# Nanobody variants against a truncated hemoglobin

The target is a group 1 truncated hemoglobin from Actinomycetes.

Target sequence: MDPTLYDALGGREAIGAAVDGLYGRLLTDPETGPVFEGIDMPRLRNHMISFLAAALGSDLVYAGRDMGDAHAGLHITDRMFDRTAAHLEAVLAQLSVPEALVERVLITIAPLRAAIVHGNALV

Starting nanobody, numbered sequentially along the chain: EVQLVESGGGLVQPGGSLRLSCAASGFDFSNSPMSWVRQAPGKGLEWIGRINVDGSTNYNPSLESLVTISRDNSKNTLYLQMNSLRAEDTATYYCARNPYFSTDPSDILLIRVWGQGTTVTVSS

Co-folded model of the target and the binder:
């Protein structure tokens, strides 16, 4: 039986570490940081952990609402999606995730561009 | 270990040509967009161009007539062909791997994987 990406990355604790690193980078990036003004960051963190856990094949206990519904009012462009994905790539590398797993994560999230960019806020 | 190693730099006369190589290892080269970037002495980084996974290229418009980027996925090697070289093309030339998602080919600010560079000197 092949493990899920969720299991291969180290489950919820590893996803949490990646999400913490991701938002650290997003908040300091002058192109993405302003998007988060006035946002309840602890709530957003928890939604992102649950979303990534579900997207990477965890059991439904981490299931939550669609990211678009949770981020209503954020206007995410293709450029912002790309920068967010690049920050996630960098965080996974910094956490010593093998390059093959990093690529699998990025391929897994690629289809979300359409939902996130076409007027659905990243929520 | 992810590595990029440039080679082929050296002294060349004005009007000459030079081909730089970049040997890649430690990642899936065939599925990675790759860039060339240069830095003249005392100057900032200047993006030269990018070659995409499908082999298509994007070039800095100011350099497009002087350079050609190619790749050989069977050898994990990126190439930069430079022609009609001028003294102002004296620089350190870097090979770089772009982030997996990058729709702006000239945006080099998020590149984290760089080679050590190879120096090209254009002088009589």
């Amino acid at each position: 039986m092949d493990p899920t990406l969720y299991d291969a990355l180290g489950g919820r604790e590893a996803i949490g570490a990646a999400v913490d690193g991701l938002y650290g980078r997003l908040l300091t990036d002058p192109e993405t940081g302003p998007v988060f003004e006035g946002i309840d960051m602890p709530r957003l963190r928890n939604h992102m952990i649950s979303f990534l856990a579900a997207a990477l094949g965890s059991d439904l206990v981490y299931a939550g609402r669609d990211m678009g519904d949770a981020h209503a009012g954020l206007h995410i462009t293709d450029r912002m999606f790309d920068r967010t994905a690049a920050h996630l790539e960098a965080v996974l590398a910094q956490l010593s995730v093998p390059e093959a797993l990093v690529e699998r994560v990025l391929i897994t999230i690629a289809p979300l561009r359409a939902a996130i960019v076409h007027g659905n806020a990243l929520v | 270990e992810v590595q990029l190693v440039e080679s082929g730099g050296g002294l060349v006369q004005p009007g000459g040509s030079l081909r730089l190589s970049c040997a890649a290892s430690g990642f899936d080269f065939s599925n990675s967009p790759m860039s060339w970037v240069r830095q003249a002495p005392g100057k900032g980084l200047e993006w030269i161009g990018r070659i995409n996974v499908d082999g298509s290229t994007n070039y800095n418009p100011s350099l497009e007539s002087l350079v050609t980027i190619s790749r050989d996925n069977s050898k994990n090697t990126l190439y930069l062909q430079m022609n009609s070289l001028r003294a102002e093309d004296t620089a350190t030339y870097y090979c770089a791997r772009n982030p997996y998602f990058s729709t702006d080919p000239s945006d080099i600010l998020l590149i984290r994987v760089w080679g050590q560079g190879t120096t090209v000197t254009v002088s009589s």

All structures and binding effects described here are computed, and none has been measured.

## 1. L109S

The starting nanobody is the first reference. What happens when L109, in its CDR3 loop, becomes serine?

Result: L109S is predicted to improve binding. Leucine has no stable contact with the target, whereas serine forms a hydrogen bond with target R83, a plausible source of the gain. Elsewhere, binder F27 settles against target E99, and binder R97 loses its salt bridge to target E89. This variant becomes the reference.

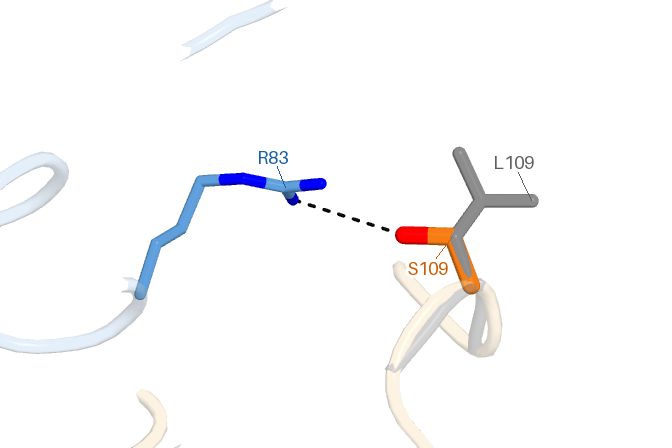
L109S beside target R83, with the old side chain in gray, the new one in orange and the target in blue. Each close-up shows one of several predicted models, with close polar atoms joined by dashes; the text goes by what most predictions agree on, which may be fewer bonds.

## 2. F101W

How does the nanobody fare with tryptophan in place of F101 in CDR3?

Result: The substitution is predicted to impair binding severely. F101 lies against target F81, D82, A85, L106, I109 and A110, a mostly hydrophobic patch of helical surface. With tryptophan, no reliable binding arrangement emerges, perhaps because the larger ring does not fit this patch. The reference keeps F101.

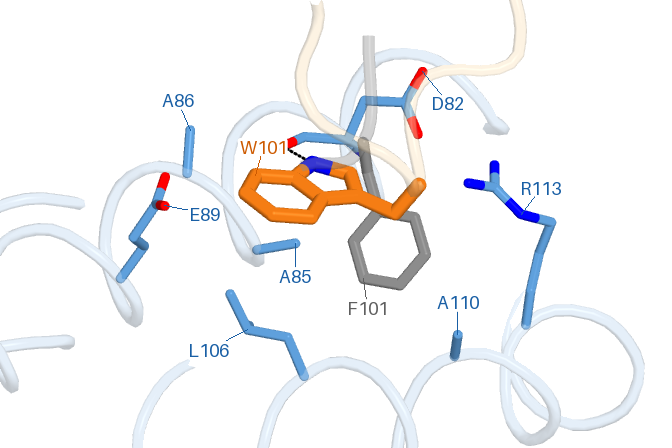
F101W among target D82, A85, A86, E89, L106, A110 and R113.

## 3. R97Y

Binder R97 sits at the start of CDR3. What does tyrosine do here?

Result: R97Y is predicted to impair binding greatly. In the reference, arginine forms a salt bridge with target E99, which an uncharged tyrosine cannot reproduce. The variant cannot be placed on the target with confidence, so the lost charge is only a likely cause. Arginine stays.

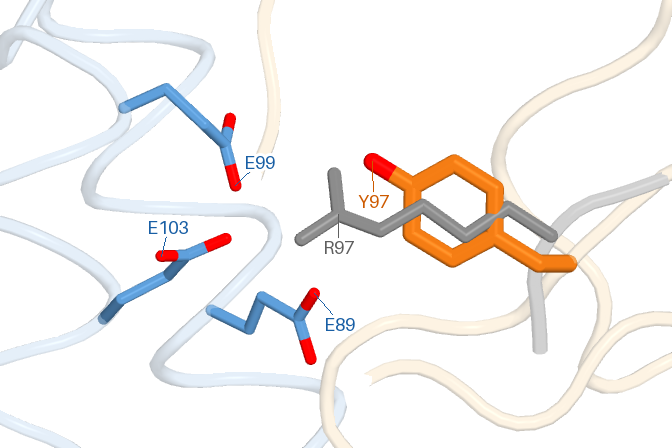
R97Y laid onto the earlier design's pose, with target E89, E99 and E103.

## 4. T103L

What follows from exchanging the polar T103 of CDR3 for leucine?

Result: Predicted binding is essentially unchanged. Threonine rests against target D82 and hydrogen-bonds to it through both side chain and backbone. Leucine gives up the side-chain bond, keeps the backbone bond and the packing, and also reaches target D78 and R113. The added contact may offset the missing hydroxyl. The reference retains T103.

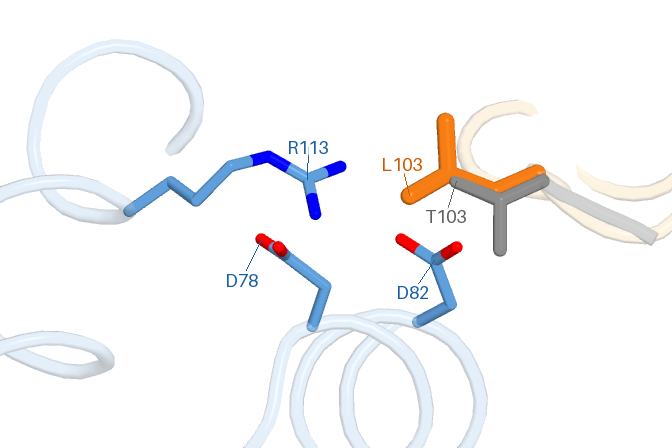
T103L with target D78, D82 and R113.

## 5. L110H

Suppose histidine replaces L110 in CDR3. How does the variant compare with the reference?

Result: Histidine is predicted to impair binding sharply. L110 lies against target R83 and A86, where alanine's methyl group and the carbon stem of arginine can offer a nonpolar surface. A flat, polar ring probably suits that surface poorly, although the modelled complex is too uncertain to show how. The substitution is dropped.

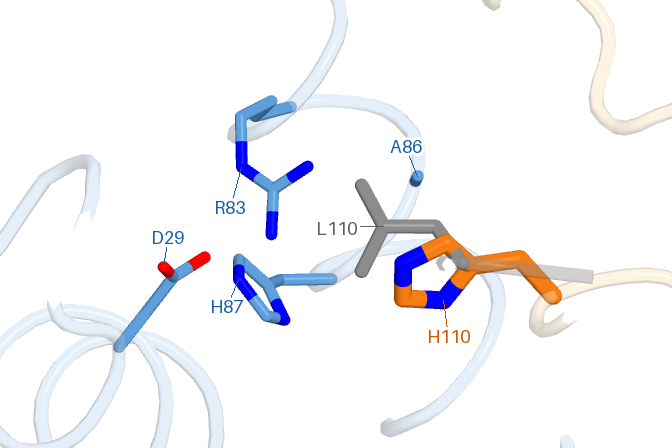
L110H near target D29, R83, A86 and H87.

## 6. T103R

What is the effect of a positive charge at binder position 103, through T103R?

Result: This variant is predicted to impair binding heavily. Arginine keeps the backbone hydrogen bond to target D82 and gains a salt bridge to target D78, while binder R97 regains its bridge to target E89. However, threonine's packing and side-chain bond with D82 disappear, and the new charge lies against target R113.

Leucine also lacks that side-chain bond at no net cost, so repulsion from R113, perhaps with the lost packing, is the likelier explanation. T103 remains.

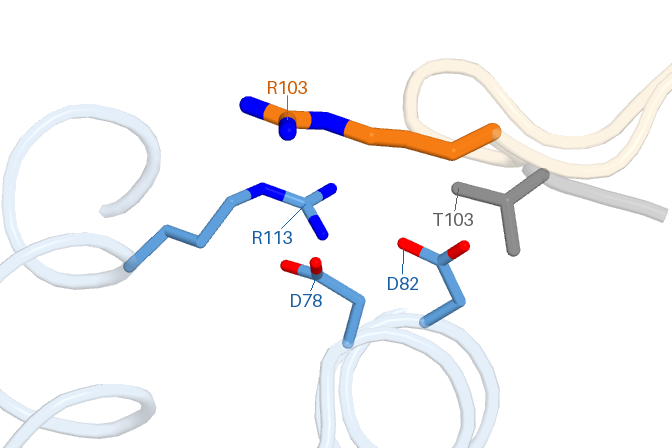
T103R with target D78, D82 and R113.

## 7. F27L

In CDR1, what happens when the aromatic F27 becomes leucine?

Result: F27L is predicted to impair binding. Phenylalanine rests on target E99, which the smaller leucine only grazes. Binder F101 also loses contact with target F81 and I109, although binder R97 recovers its salt bridge to target E89. The ring may help set how the nanobody sits, so that removing it disturbs packing farther away. The reference keeps F27.

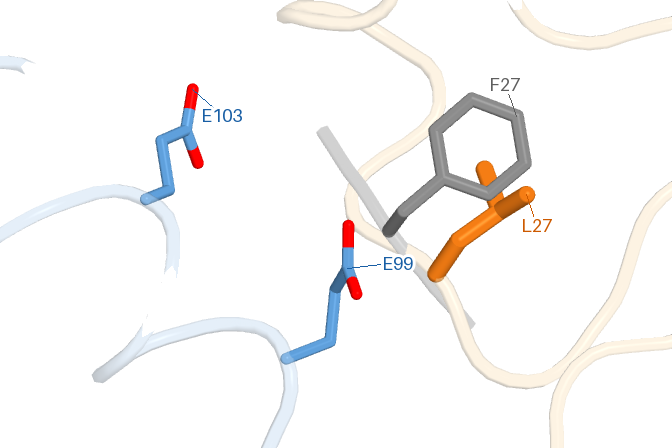
F27L beside target E99 and E103.

## 8. P99M

How does CDR3 respond to methionine in place of P99?

Result: P99M is predicted to impair binding by a wide margin. Proline sits against target A86 and restricts the loop's backbone, while methionine is longer and more flexible. The variant yields no dependable complex, so crowding and a change in loop shape both remain possible causes. Proline is retained.

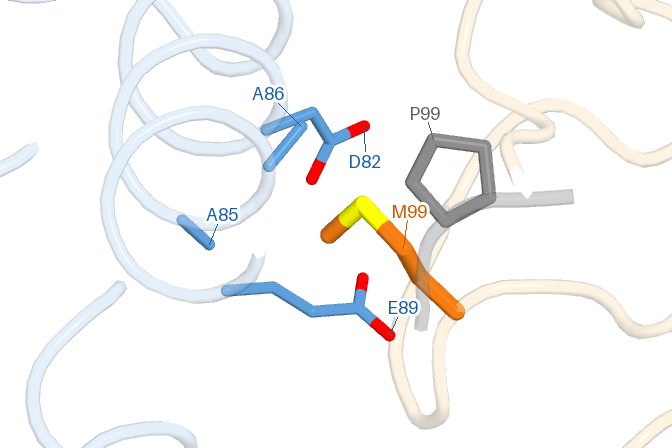
P99M with target D82, A85, A86 and E89.

## 9. L110N

Asparagine is close to leucine in size. What does L110N do in CDR3?

Result: It is predicted to impair binding severely. Leucine's contact with target R83 and A86 gives way to a complex with no well-defined arrangement. Since the two side chains are of similar size, the polarity of the amide is a more plausible problem than bulk, a reading that also fits histidine. The reference is unchanged.

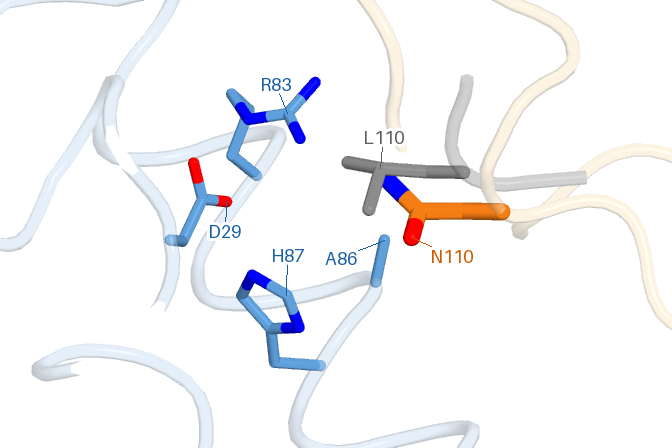
L110N near target D29, R83, A86 and H87.

## 10. P99K

What if binder P99 becomes a positively charged lysine?

Result: Lysine is predicted to impair binding greatly. Proline makes a compact contact with target A86, but the lysine variant finds no convincing position on the target, even with the acidic target E89 nearby. Together with P99M, this suggests that a long, flexible side chain is unsuitable here, charged or not. P99 stays.

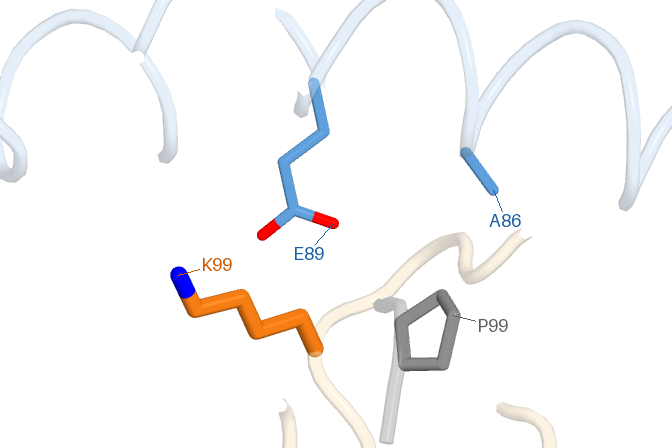
P99K beside target A86 and E89.

## 11. F101L

How does the design fare when F101 in CDR3 trades its ring for leucine's branched side chain?

Result: F101L is predicted to improve binding. Leucine no longer touches target F81 or D82, but keeps contact with target A85, L106, I109 and A110, and a backbone hydrogen bond forms with target R113. The salt bridge from binder R97 to target E89 also returns.

Leucine, phenylalanine and tryptophan thus rank from best to worst as size increases, so a smaller hydrophobic group may let the loop seat more comfortably. This variant, carrying L109S and F101L, becomes the reference.

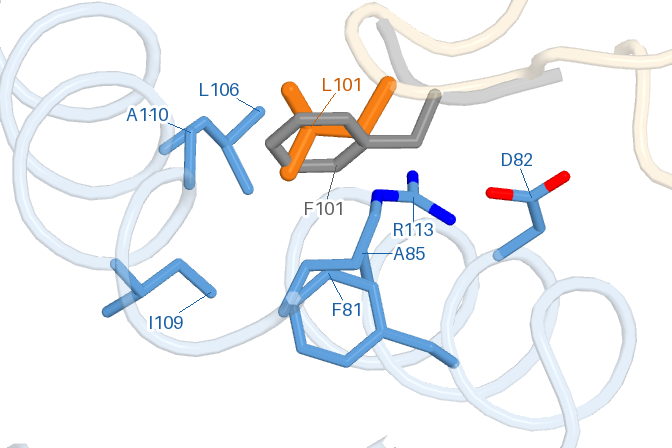
F101L among target F81, D82, A85, L106, I109, A110 and R113.

## 12. L110Q

Starting from this reference, what does glutamine do in place of binder L110?

Result: L110Q is predicted to impair binding drastically. Where leucine covers target R83 and A86, glutamine's contacts cannot be assigned because the binding geometry is uncertain. Its resemblance in outcome to histidine and asparagine supports the inference that this position needs a nonpolar side chain. Leucine is kept.

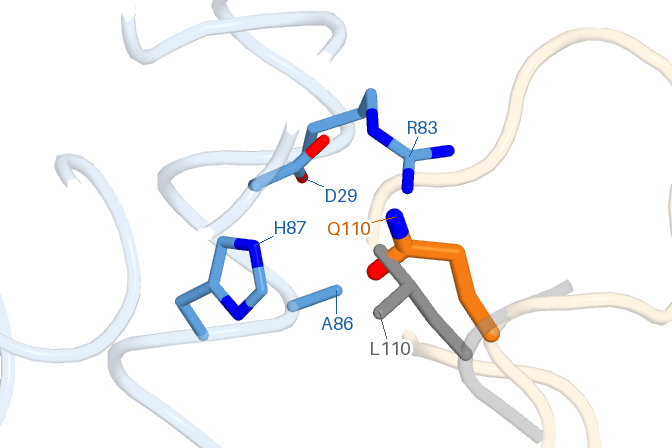
L110Q laid onto the earlier design's pose, with target D29, R83, A86 and H87.

## 13. L110I

What happens when binder L110 becomes its isomer, isoleucine?

Result: The swap is predicted to impair binding, though less than the polar substitutions do. Isoleucine touches target R83 and A86 just as leucine does. Elsewhere, binder N31 loses contact with target E103 and binder R112 gains packing against target E89. The local contacts do not explain the difference, although branching nearer the backbone may alter the fit. The reference retains L110.

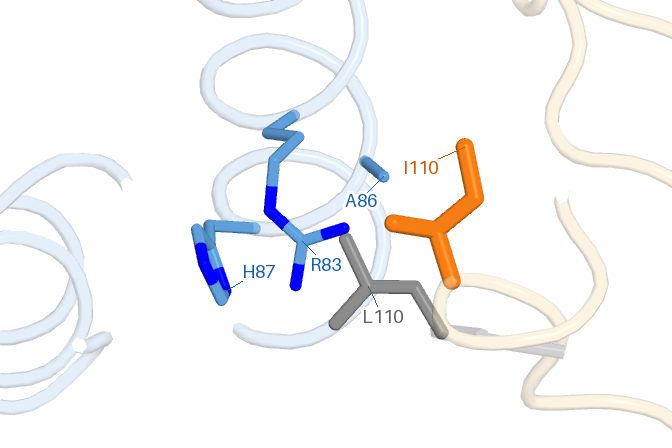
L110I with target R83, A86 and H87.

## 14. S102M

What comes of replacing the small S102 in CDR3 with methionine?

Result: Methionine is predicted to improve binding. Serine makes only glancing contact with target D82, whereas methionine lies against both D82 and target R83. Charged residues have nonpolar carbons too, and the longer side chain plausibly covers surface that serine cannot reach. S102M is carried into the reference.

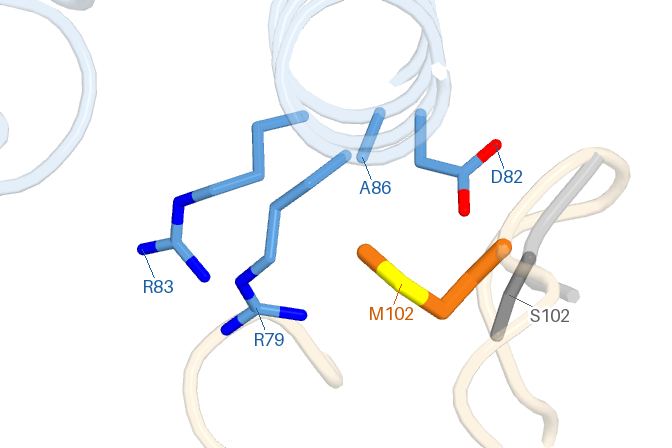
S102M with target R79, D82, R83 and A86.

## 15. R97H

How does histidine compare with R97 at the base of CDR3?

Result: R97H is predicted to impair binding severely. Arginine now forms salt bridges with target E89 and E99, while the histidine variant has no trustworthy placement. Histidine is shorter and mostly uncharged at neutral pH, so, as with tyrosine, the loss of a far-reaching positive charge is the probable cause. The reference stands.

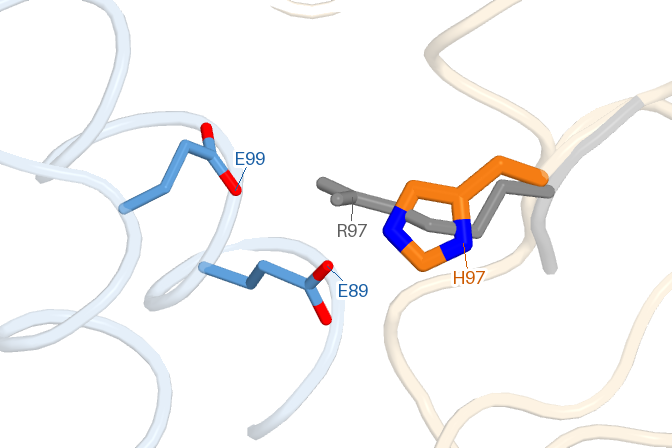
R97H laid onto the earlier design's pose, with target E89 and E99.

## The final design

The best design combines L109S, F101L and S102M. Together they are predicted to improve binding greatly over the starting nanobody, and the interface is modelled with confidence.

Final sequence: EVQLVESGGGLVQPGGSLRLSCAASGFDFSNSPMSWVRQAPGKGLEWIGRINVDGSTNYNPSLESLVTISRDNSKNTLYLQMNSLRAEDTATYYCARNPYLMTDPSDISLIRVWGQGTTVTVSS

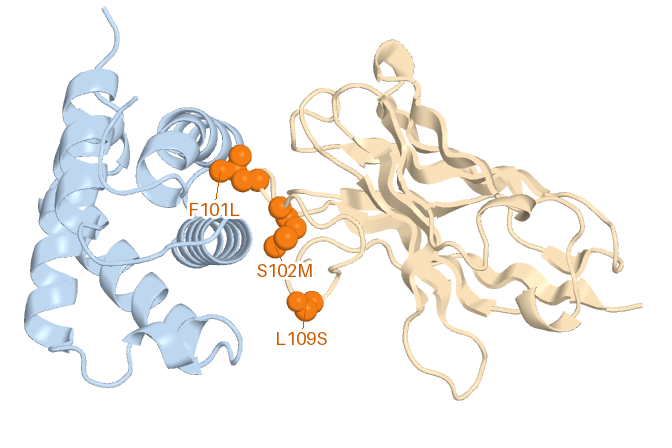
The final complex, with the target in pale blue, the binder in pale orange and the side chains from L109S, F101L and S102M as orange spheres.

## What this target wants from a binder

The predictions favor a CDR3 that lays well-fitted nonpolar side chains on the target's helices. Binder Y100 covers target L106 and I107, and leucine at binder position 101 suits the patch of target A85, L106, I109 and A110. Binder P99 and L110 meet target A86, with L110 also reaching target R83 and H87, while binder M102 extends over target D82 and R83. In CDR1, phenylalanine is preferred to leucine at position 27.

Around this core, they favor complementary charges and hydrogen bonds. Binder R97 and R112 pair with target E89 and E99, and binder D104 and D107 pair with target R79, with D107 also bridging to target R83. Of these binder positions, only 97 is tested by substitution. A small polar residue at binder position 109 can bond to target R83, and binder position 103 accepts threonine or leucine against target D82.

The binder changes they disfavor are tryptophan at 101, long flexible side chains at 99, polar residues or even isoleucine at 110, loss of the arginine at 97, and a positive charge at 103 beside target R113.